# Side-chain preferences of a minibinder against a DUF7768 domain-containing protein

The target, a DUF7768 domain-containing protein from Bacillota, is represented by this sequence: MSENKLVYIASPYAGEIQKNVEFAKAACRYAMEQNCTPVAVHLLYPQFLDDNDSAQREAGLCMGHRVLEACDELWLCGSRISTGMAMELQEAKKLGIPVRKISAEQIQGGFTMENKYGVWAMRSAGSVCGAAQSWCKHGGKPMEFESMEQAESYAKQLNESCYSPNVHYAAKEMEPELNQGSGFSMRM

The starting design is a helical minibinder of 90 residues: SERDEAFDRLQELLIEHIKLEENSKEWNEKSEEIAEQFTVILSLYFNESEEGLEEMGKKALEFYKSYKLKTKDEVVFYVLMFRDEISAMN

Backbone model:
Amino acid sequence: MSENKLVYIASPYAGEIQKNVEFAKAACRYAMEQNCTPVAVHLLYPQFLDDNDSAQREAGLCMGHRVLEACDELWLCGSRISTGMAMELQEAKKLGIPVRKISAEQIQGGFTMENKYGVWAMRSAGSVCGAAQSWCKHGGKPMEFESMEQAESYAKQLNESCYSPNVHYAAKEMEPELNQGSGFSMRM
Amino acid sequence: SERDEAFDRLQELLIEHIKLEENSKEWNEKSEEIAEQFTVILSLYFNESEEGLEEMGKKALEFYKSYKLKTKDEVVFYVLMFRDEISAMN
């Protein structure tokens, strides 16, 4: 039996709609990579429902609830839980549907990058090879860490195992290529 | 690995070198072997001309000599230090 679970994608929509739609698409792609079948009603329902019409908004909420009833899991996607996501979480608990939290970092790892951290290697002029500095690399590419704490831990490990007084490692923020802001959700 | 073997060879040469009387014929001959071994190691880390690598190797020999190492333990430490310095950007 494959792991082809039907998963309800809960993520922000309202506010920065274009960014939130791209994040929801990325969350769906992540679910596909995990051998799941994603359902993101907030990518579908706005195409034919007017959220400013109270009757249509209520219909969208009812339809979303019905879809959640059919899903195997609820996935809370992103760094924040919006009001709409909190409502979906509450409904999933009532239905006894398992809930998973999927971080923005897990979703965005193959889509776009936010702030990244690296370890900067510094070799002083007193060394046999002369002064130089560069990012620590793996496979010819600078190593990337998801947090300053992770980079600092790695730099500390390198400094503790280093025998040369002319080499020092430090955690440092890398210049981000793209930056995705936190989303704002809406209820359907 | 080729890198590991090259550093092991350097360490062997340095251990023998510290036993020789400074500026004796044997000491000078071993110094040339050491400069050559530094050049070999540098060639595994840097993409430089043959002449550039030889000059770097001679400089590495002079740095080593300036440390005036006396014991095997000092040689082992020196080799570890040198390895850290040469590999830091890789």

The site comprises two stretches of the target. In one, strand residues A121, R123 and A132 to S134 flank a loop carrying G126, S127, V128 and C129. In the other, a loop from C162 to N166, including Y163, leads into the strand residue V167. The binder meets both with its fourth helix, with further contacts from its third helix and loops.

All structures and outcomes here are computed by a structure prediction model, so real binding may differ. Each step mutates the running best, initially the starting design, and is compared with it.

## Step 1: F to L at position 63 and E to L at position 85

Binder F63, in the third helix, rests against target S127 and V128. Binder E85, in the fourth, hydrogen-bonds to target S164, N166 and the V128 backbone, while its own backbone bonds to R123. The double mutant ranks far worse and is set aside. It cannot be placed reliably on the target, so its contacts are unknown. Leucine cannot make glutamate's side-chain hydrogen bonds, a plausible cause, although neither mutation is tested alone.

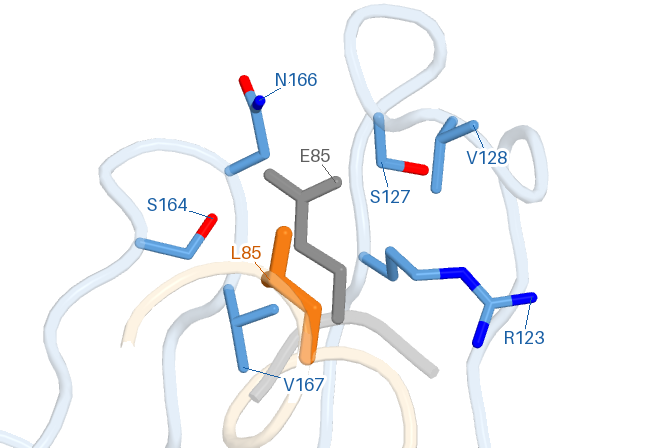
E to L at position 85, laid onto the earlier design's pose, with the old side chain gray, the new one orange and target R123, S127, V128, S164, N166 and V167 blue. Each close-up shows one of several predicted models, with close polar atoms joined by dashes; only those that persist from model to model count as bonds in the text.

## Step 2: F to H at position 63

Binder F63, beside target S127 and V128, now changes alone. The modelled interaction gets stronger, and H63 enters the running best. Histidine keeps the V128 contact and adds a hydrogen bond to the backbone of target G126. A polar ring probably suits this loop because it can meet both a hydrophobic side chain and an accessible backbone group.

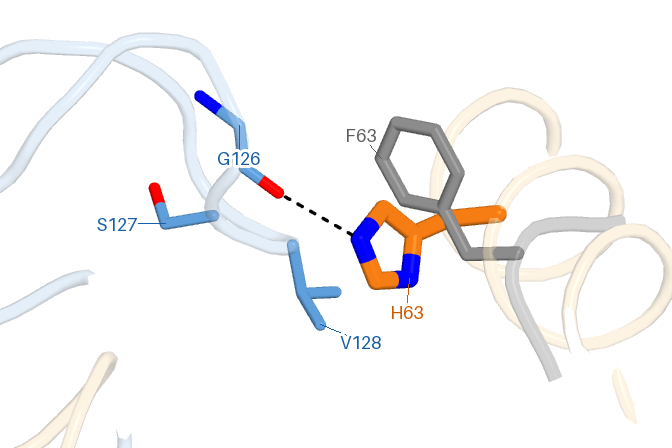
F to H at position 63, beside target G126, S127 and V128.

## Step 3: D to S at position 84 and A to V at position 88

In the binder's fourth helix, D84 touches target C162 and Y163 and hydrogen-bonds to the Y163 backbone, while A88 touches V167. The variant ranks about the same and is not retained. Serine keeps the hydrogen bond without the packing, valine additionally reaches target A121, and binder M89 loses target M122. These changes may be individually minor, or they may cancel.

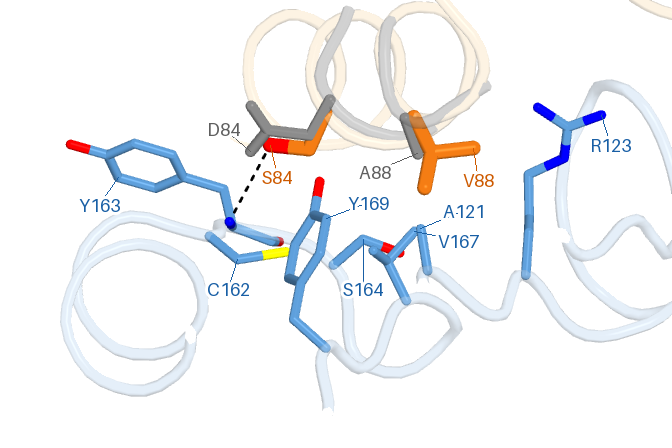
D to S at position 84 and A to V at position 88, with target residues including A121, C162, Y163 and V167.

## Step 4: Y to M at position 78 and M to I at position 89

Binder Y78, in the fourth helix, only grazes target V128. M89, in the binder's terminal loop, lies across target A121 to R123 and A132 to S134. Predicted binding is essentially unchanged, and the running best stands. M78 has no consistent target contact, and I89 keeps all of methionine's partners except M122. A branched hydrophobic side chain thus seems adequate for this strand surface.

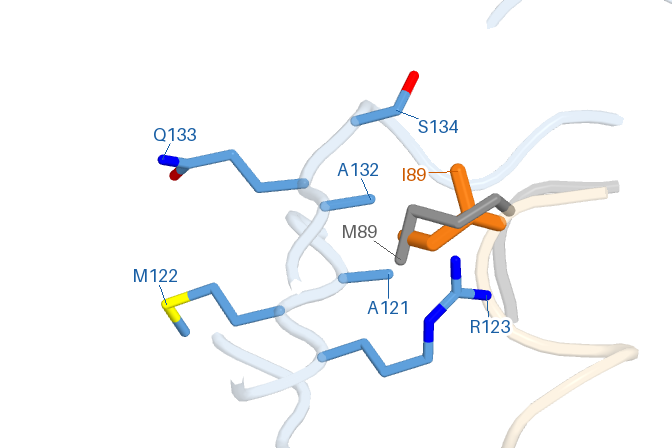
M to I at position 89, against target A121 to R123 and A132 to S134.

## Step 5: F to A at position 77 and M to K at position 89

Binder F77 leans on target Y163 from the fourth helix, and M89 covers the strand surface around target A121 and R123. Together the mutations are predicted to diminish binding sharply, and both are dropped. No dependable bound arrangement emerges. Lysine may be repelled by R123, and alanine removes a ring from beside Y163, but their contributions cannot be separated.

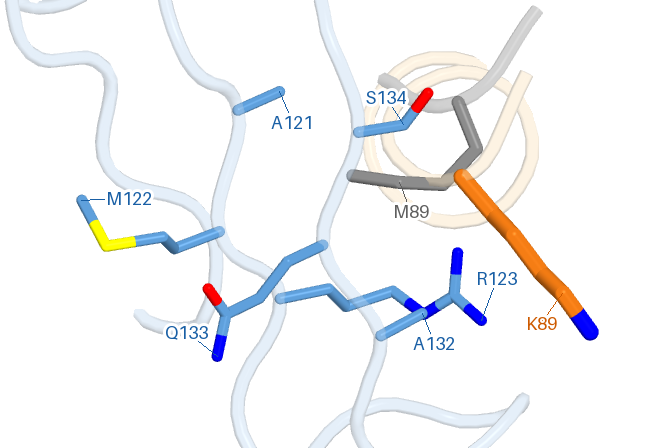
M to K at position 89, with target A121 to R123 and A132 to S134.

## Step 6: A to L at position 88

The small binder residue A88 sits against target V167. With leucine here, the design is a poorer predicted binder, so alanine stays. L88 contacts target A121, M122, R123 and A132 instead of V167, while binder M89 loses A121 and M122. The longer side chain appears to compete with its neighbour for the same surface.

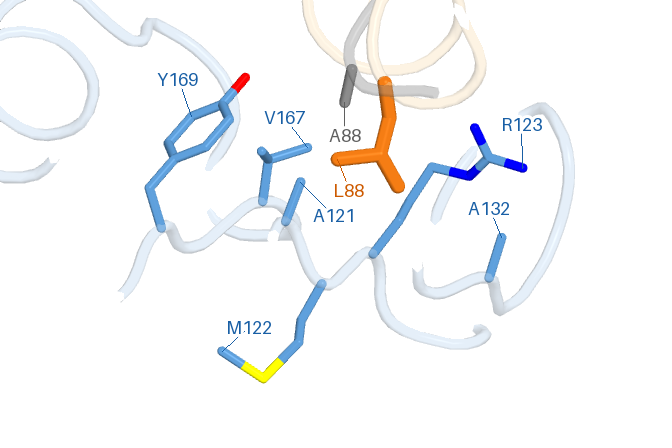
A to L at position 88, among target A121, M122, R123, A132, V167 and Y169.

## Step 7: D to V at position 84

Binder D84 contacts target C162 and Y163 and bonds to the latter's backbone. The valine variant ranks worse and is discarded. V84 touches target Y163 and V167, but the hydrogen bond is gone. Since serine preserves that bond in the neutral pair of step 3, polar bonding probably matters more here than hydrophobic contact.

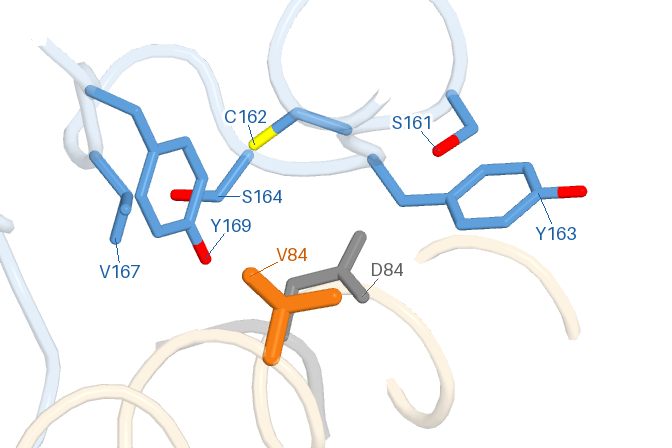
D to V at position 84, near target S161 to S164, V167 and Y169.

## Step 8: F to Q at position 77 and M to V at position 89

Binder F77 contacts target Y163, and M89 spans the target strands bearing A121 and A132. This pair is predicted to boost binding, and both mutations are carried forward. Q77 only brushes Y163, while V89 holds A121 and A132 to S134. The ring at position 77 is evidently dispensable in this combination, and compact valine may settle more readily than flexible methionine. The contacts alone do not explain the gain or assign it to either mutation.

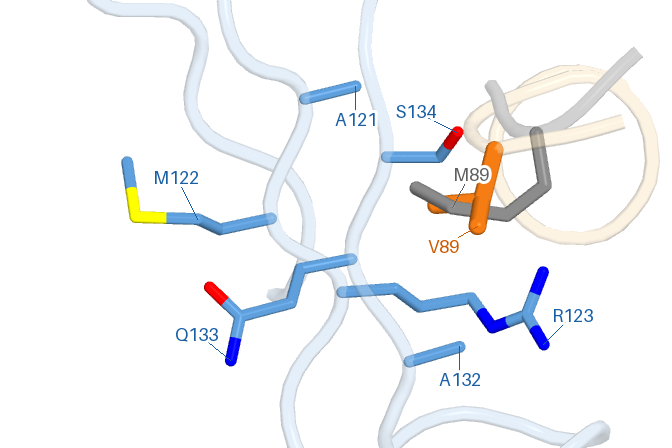
M to V at position 89, facing target A121 to R123 and A132 to S134.

## Step 9: L to K at position 80

Binder L80, in the fourth helix, lies against target Y163. Lysine leaves the ranking about level, and leucine is kept. K80 still touches Y163, presumably through its aliphatic stem. Elsewhere, hydrogen bonds to the target G126 and V128 backbones disappear while binder E85 gains one to S127, with no clear net effect.

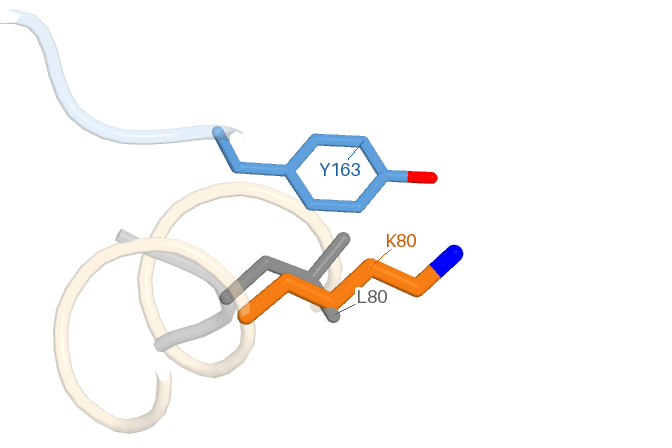
L to K at position 80, beside target Y163.

## Step 10: H to E at position 63 and V to I at position 89

Binder H63 bonds to the target G126 backbone and touches S127 and V128, while V89 sits on the target strands. The modelled interaction becomes much weaker, and neither mutation is kept. E63 makes only glancing contact with target V128 and N166, whereas I89 retains most of the strand contacts. Given the tolerance of isoleucine in step 4, losing histidine's ring and hydrogen bond is the likelier cause.

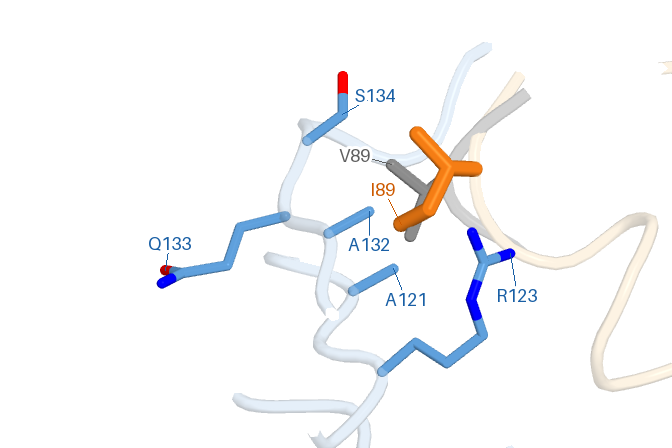
V to I at position 89, with target A121, R123 and A132 to S134.

## Step 11: L to W at position 80 and I to Y at position 86

On the binder's fourth helix, L80 meets target Y163 and I86 meets C129. This variant ranks far worse, leaving the running best in place. Both aromatic residues keep those partners, but binder H63 loses its bond to G126 and D84 its packing against Y163, despite new hydrogen bonds to target R123 and S127. Added bulk at either position may shift how the binder sits.

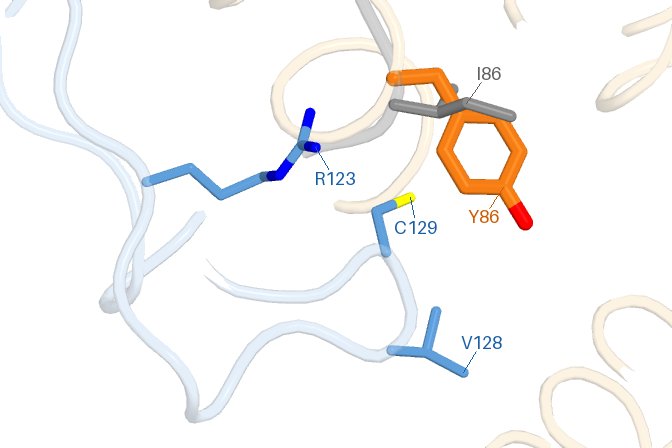
I to Y at position 86, near target R123, V128 and C129.

## Step 12: E to N at position 36 and V to P at position 89

Binder E36, in the second helix, has no lasting target contact, whereas V89 touches target A121 and A132 to S134. The result is a poorer predicted binder and is not adopted. N36 likewise makes no lasting contact, and P89 packs only against target R123. Proline's constrained backbone may keep it from covering the strands.

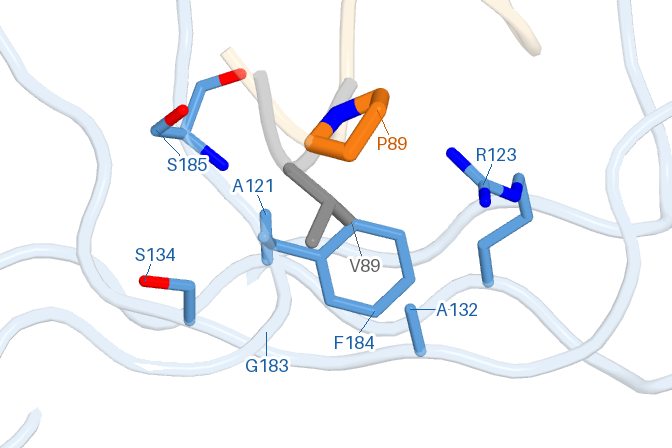
V to P at position 89, with target A121, R123, A132, S134 and G183 to S185.

## Step 13: L to F at position 42 and F to A at position 82

Binder L42, in the second helix, scarcely reaches target C129, while F82, in the fourth, presses against V128. The variant ranks far better and becomes the running best. F42 now packs against C129, and although A82 hardly meets V128, binder F38 and I86 both take up that contact, with I86 leaving C129. Moving bulk between helices may let the target loop nestle more closely, though only the pair can be credited.

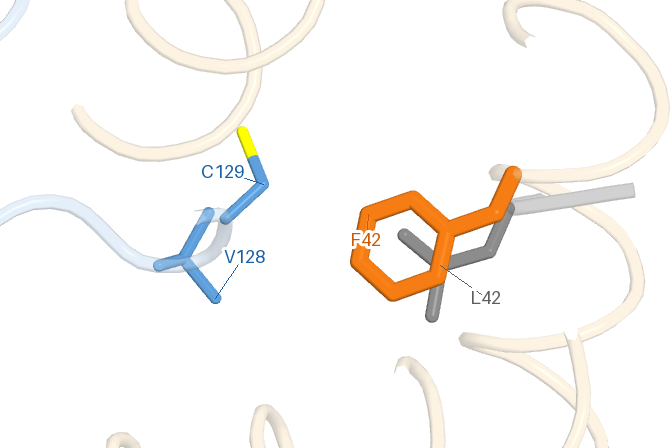
L to F at position 42, beside target V128 and C129.

## Step 14: A to W at position 60 and H to M at position 63

In the binder's third helix, A60 skims target V128, and H63 engages G126 to V128. Predicted binding falls steeply, so both mutations are rejected. W60 contacts V128 and C129, but binder F38 and F42 lose their hold on them, and M63 lacks the G126 hydrogen bond. Tryptophan may displace the existing hydrophobic contacts while methionine removes a polar anchor.

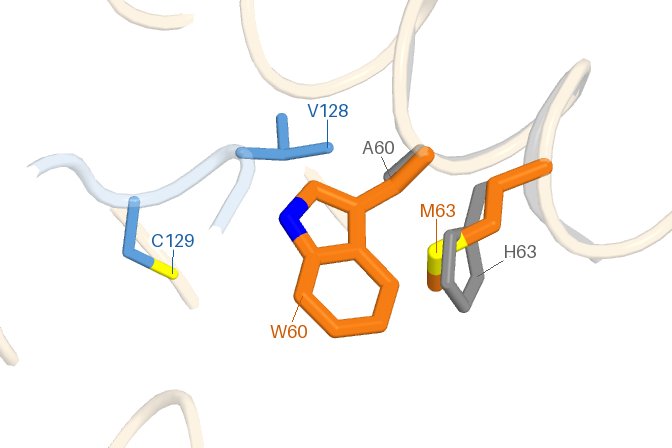
A to W at position 60 and H to M at position 63, with the old binder laid onto the new pose beside target V128 and C129.

## Step 15: Y to I at position 67 and E to G at position 85

Binder Y67, in the third helix, lightly touches target G126 and N166. E85 bridges the two target loops through hydrogen bonds to V128, S164 and N166. The modelled interaction gets far weaker, and the running best is unchanged. I67 has no consistent contact, and G85 keeps only the backbone bond to target R123. As in step 1, loss of glutamate's bonding network is the likely cause, and glycine may also loosen the helix.

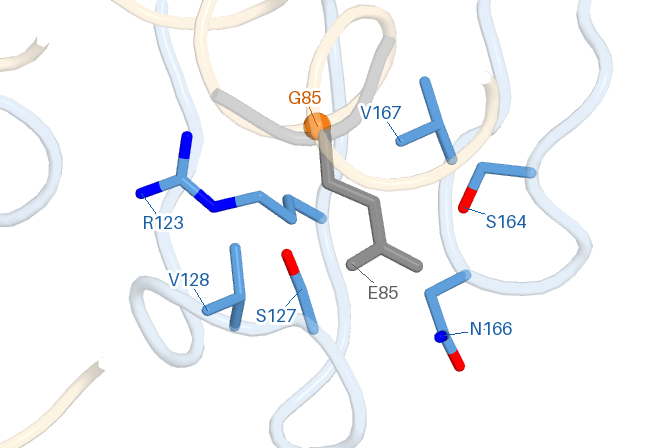
E to G at position 85, among target R123, S127, V128, S164, N166 and V167.

## The resulting design and what the target favors

The overall best design comes from step 13 and ranks far better than the start, with a confidently predicted interface. It carries the new residues F42, H63, Q77, A82 and V89 in this sequence: SERDEAFDRLQELLIEHIKLEENSKEWNEKSEEIAEQFTVIFSLYFNESEEGLEEMGKKALEHYKSYKLKTKDEVVQYVLMARDEISAVN

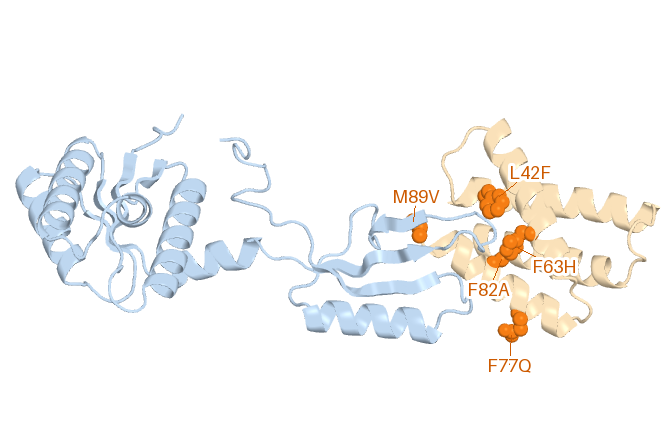
The whole final complex, with the target pale blue, the binder pale orange and side chains that differ from the start as orange spheres.

The predictions favor a polar centre: glutamate at binder position 85 to link both target loops, histidine at 63 for the G126 backbone, and a small hydrogen-bonding residue such as aspartate at 84 for the Y163 backbone. Around target V128 and C129, they favor a hydrophobic lining of binder F38, F42, F46 and I86, combined with a small residue at 82. The target strands are best matched by alanine at binder position 88 and a hydrophobic residue such as valine at 89. Binder positions 77 and 80, near target Y163, appear to tolerate polar side chains.

Single mutations argue against valine at 84 and leucine at 88. With less certainty, because the mutations come in pairs, the predictions also disfavor replacing E85 or H63, placing lysine or proline at 89, and introducing large aromatic residues at 60, 80 or 86.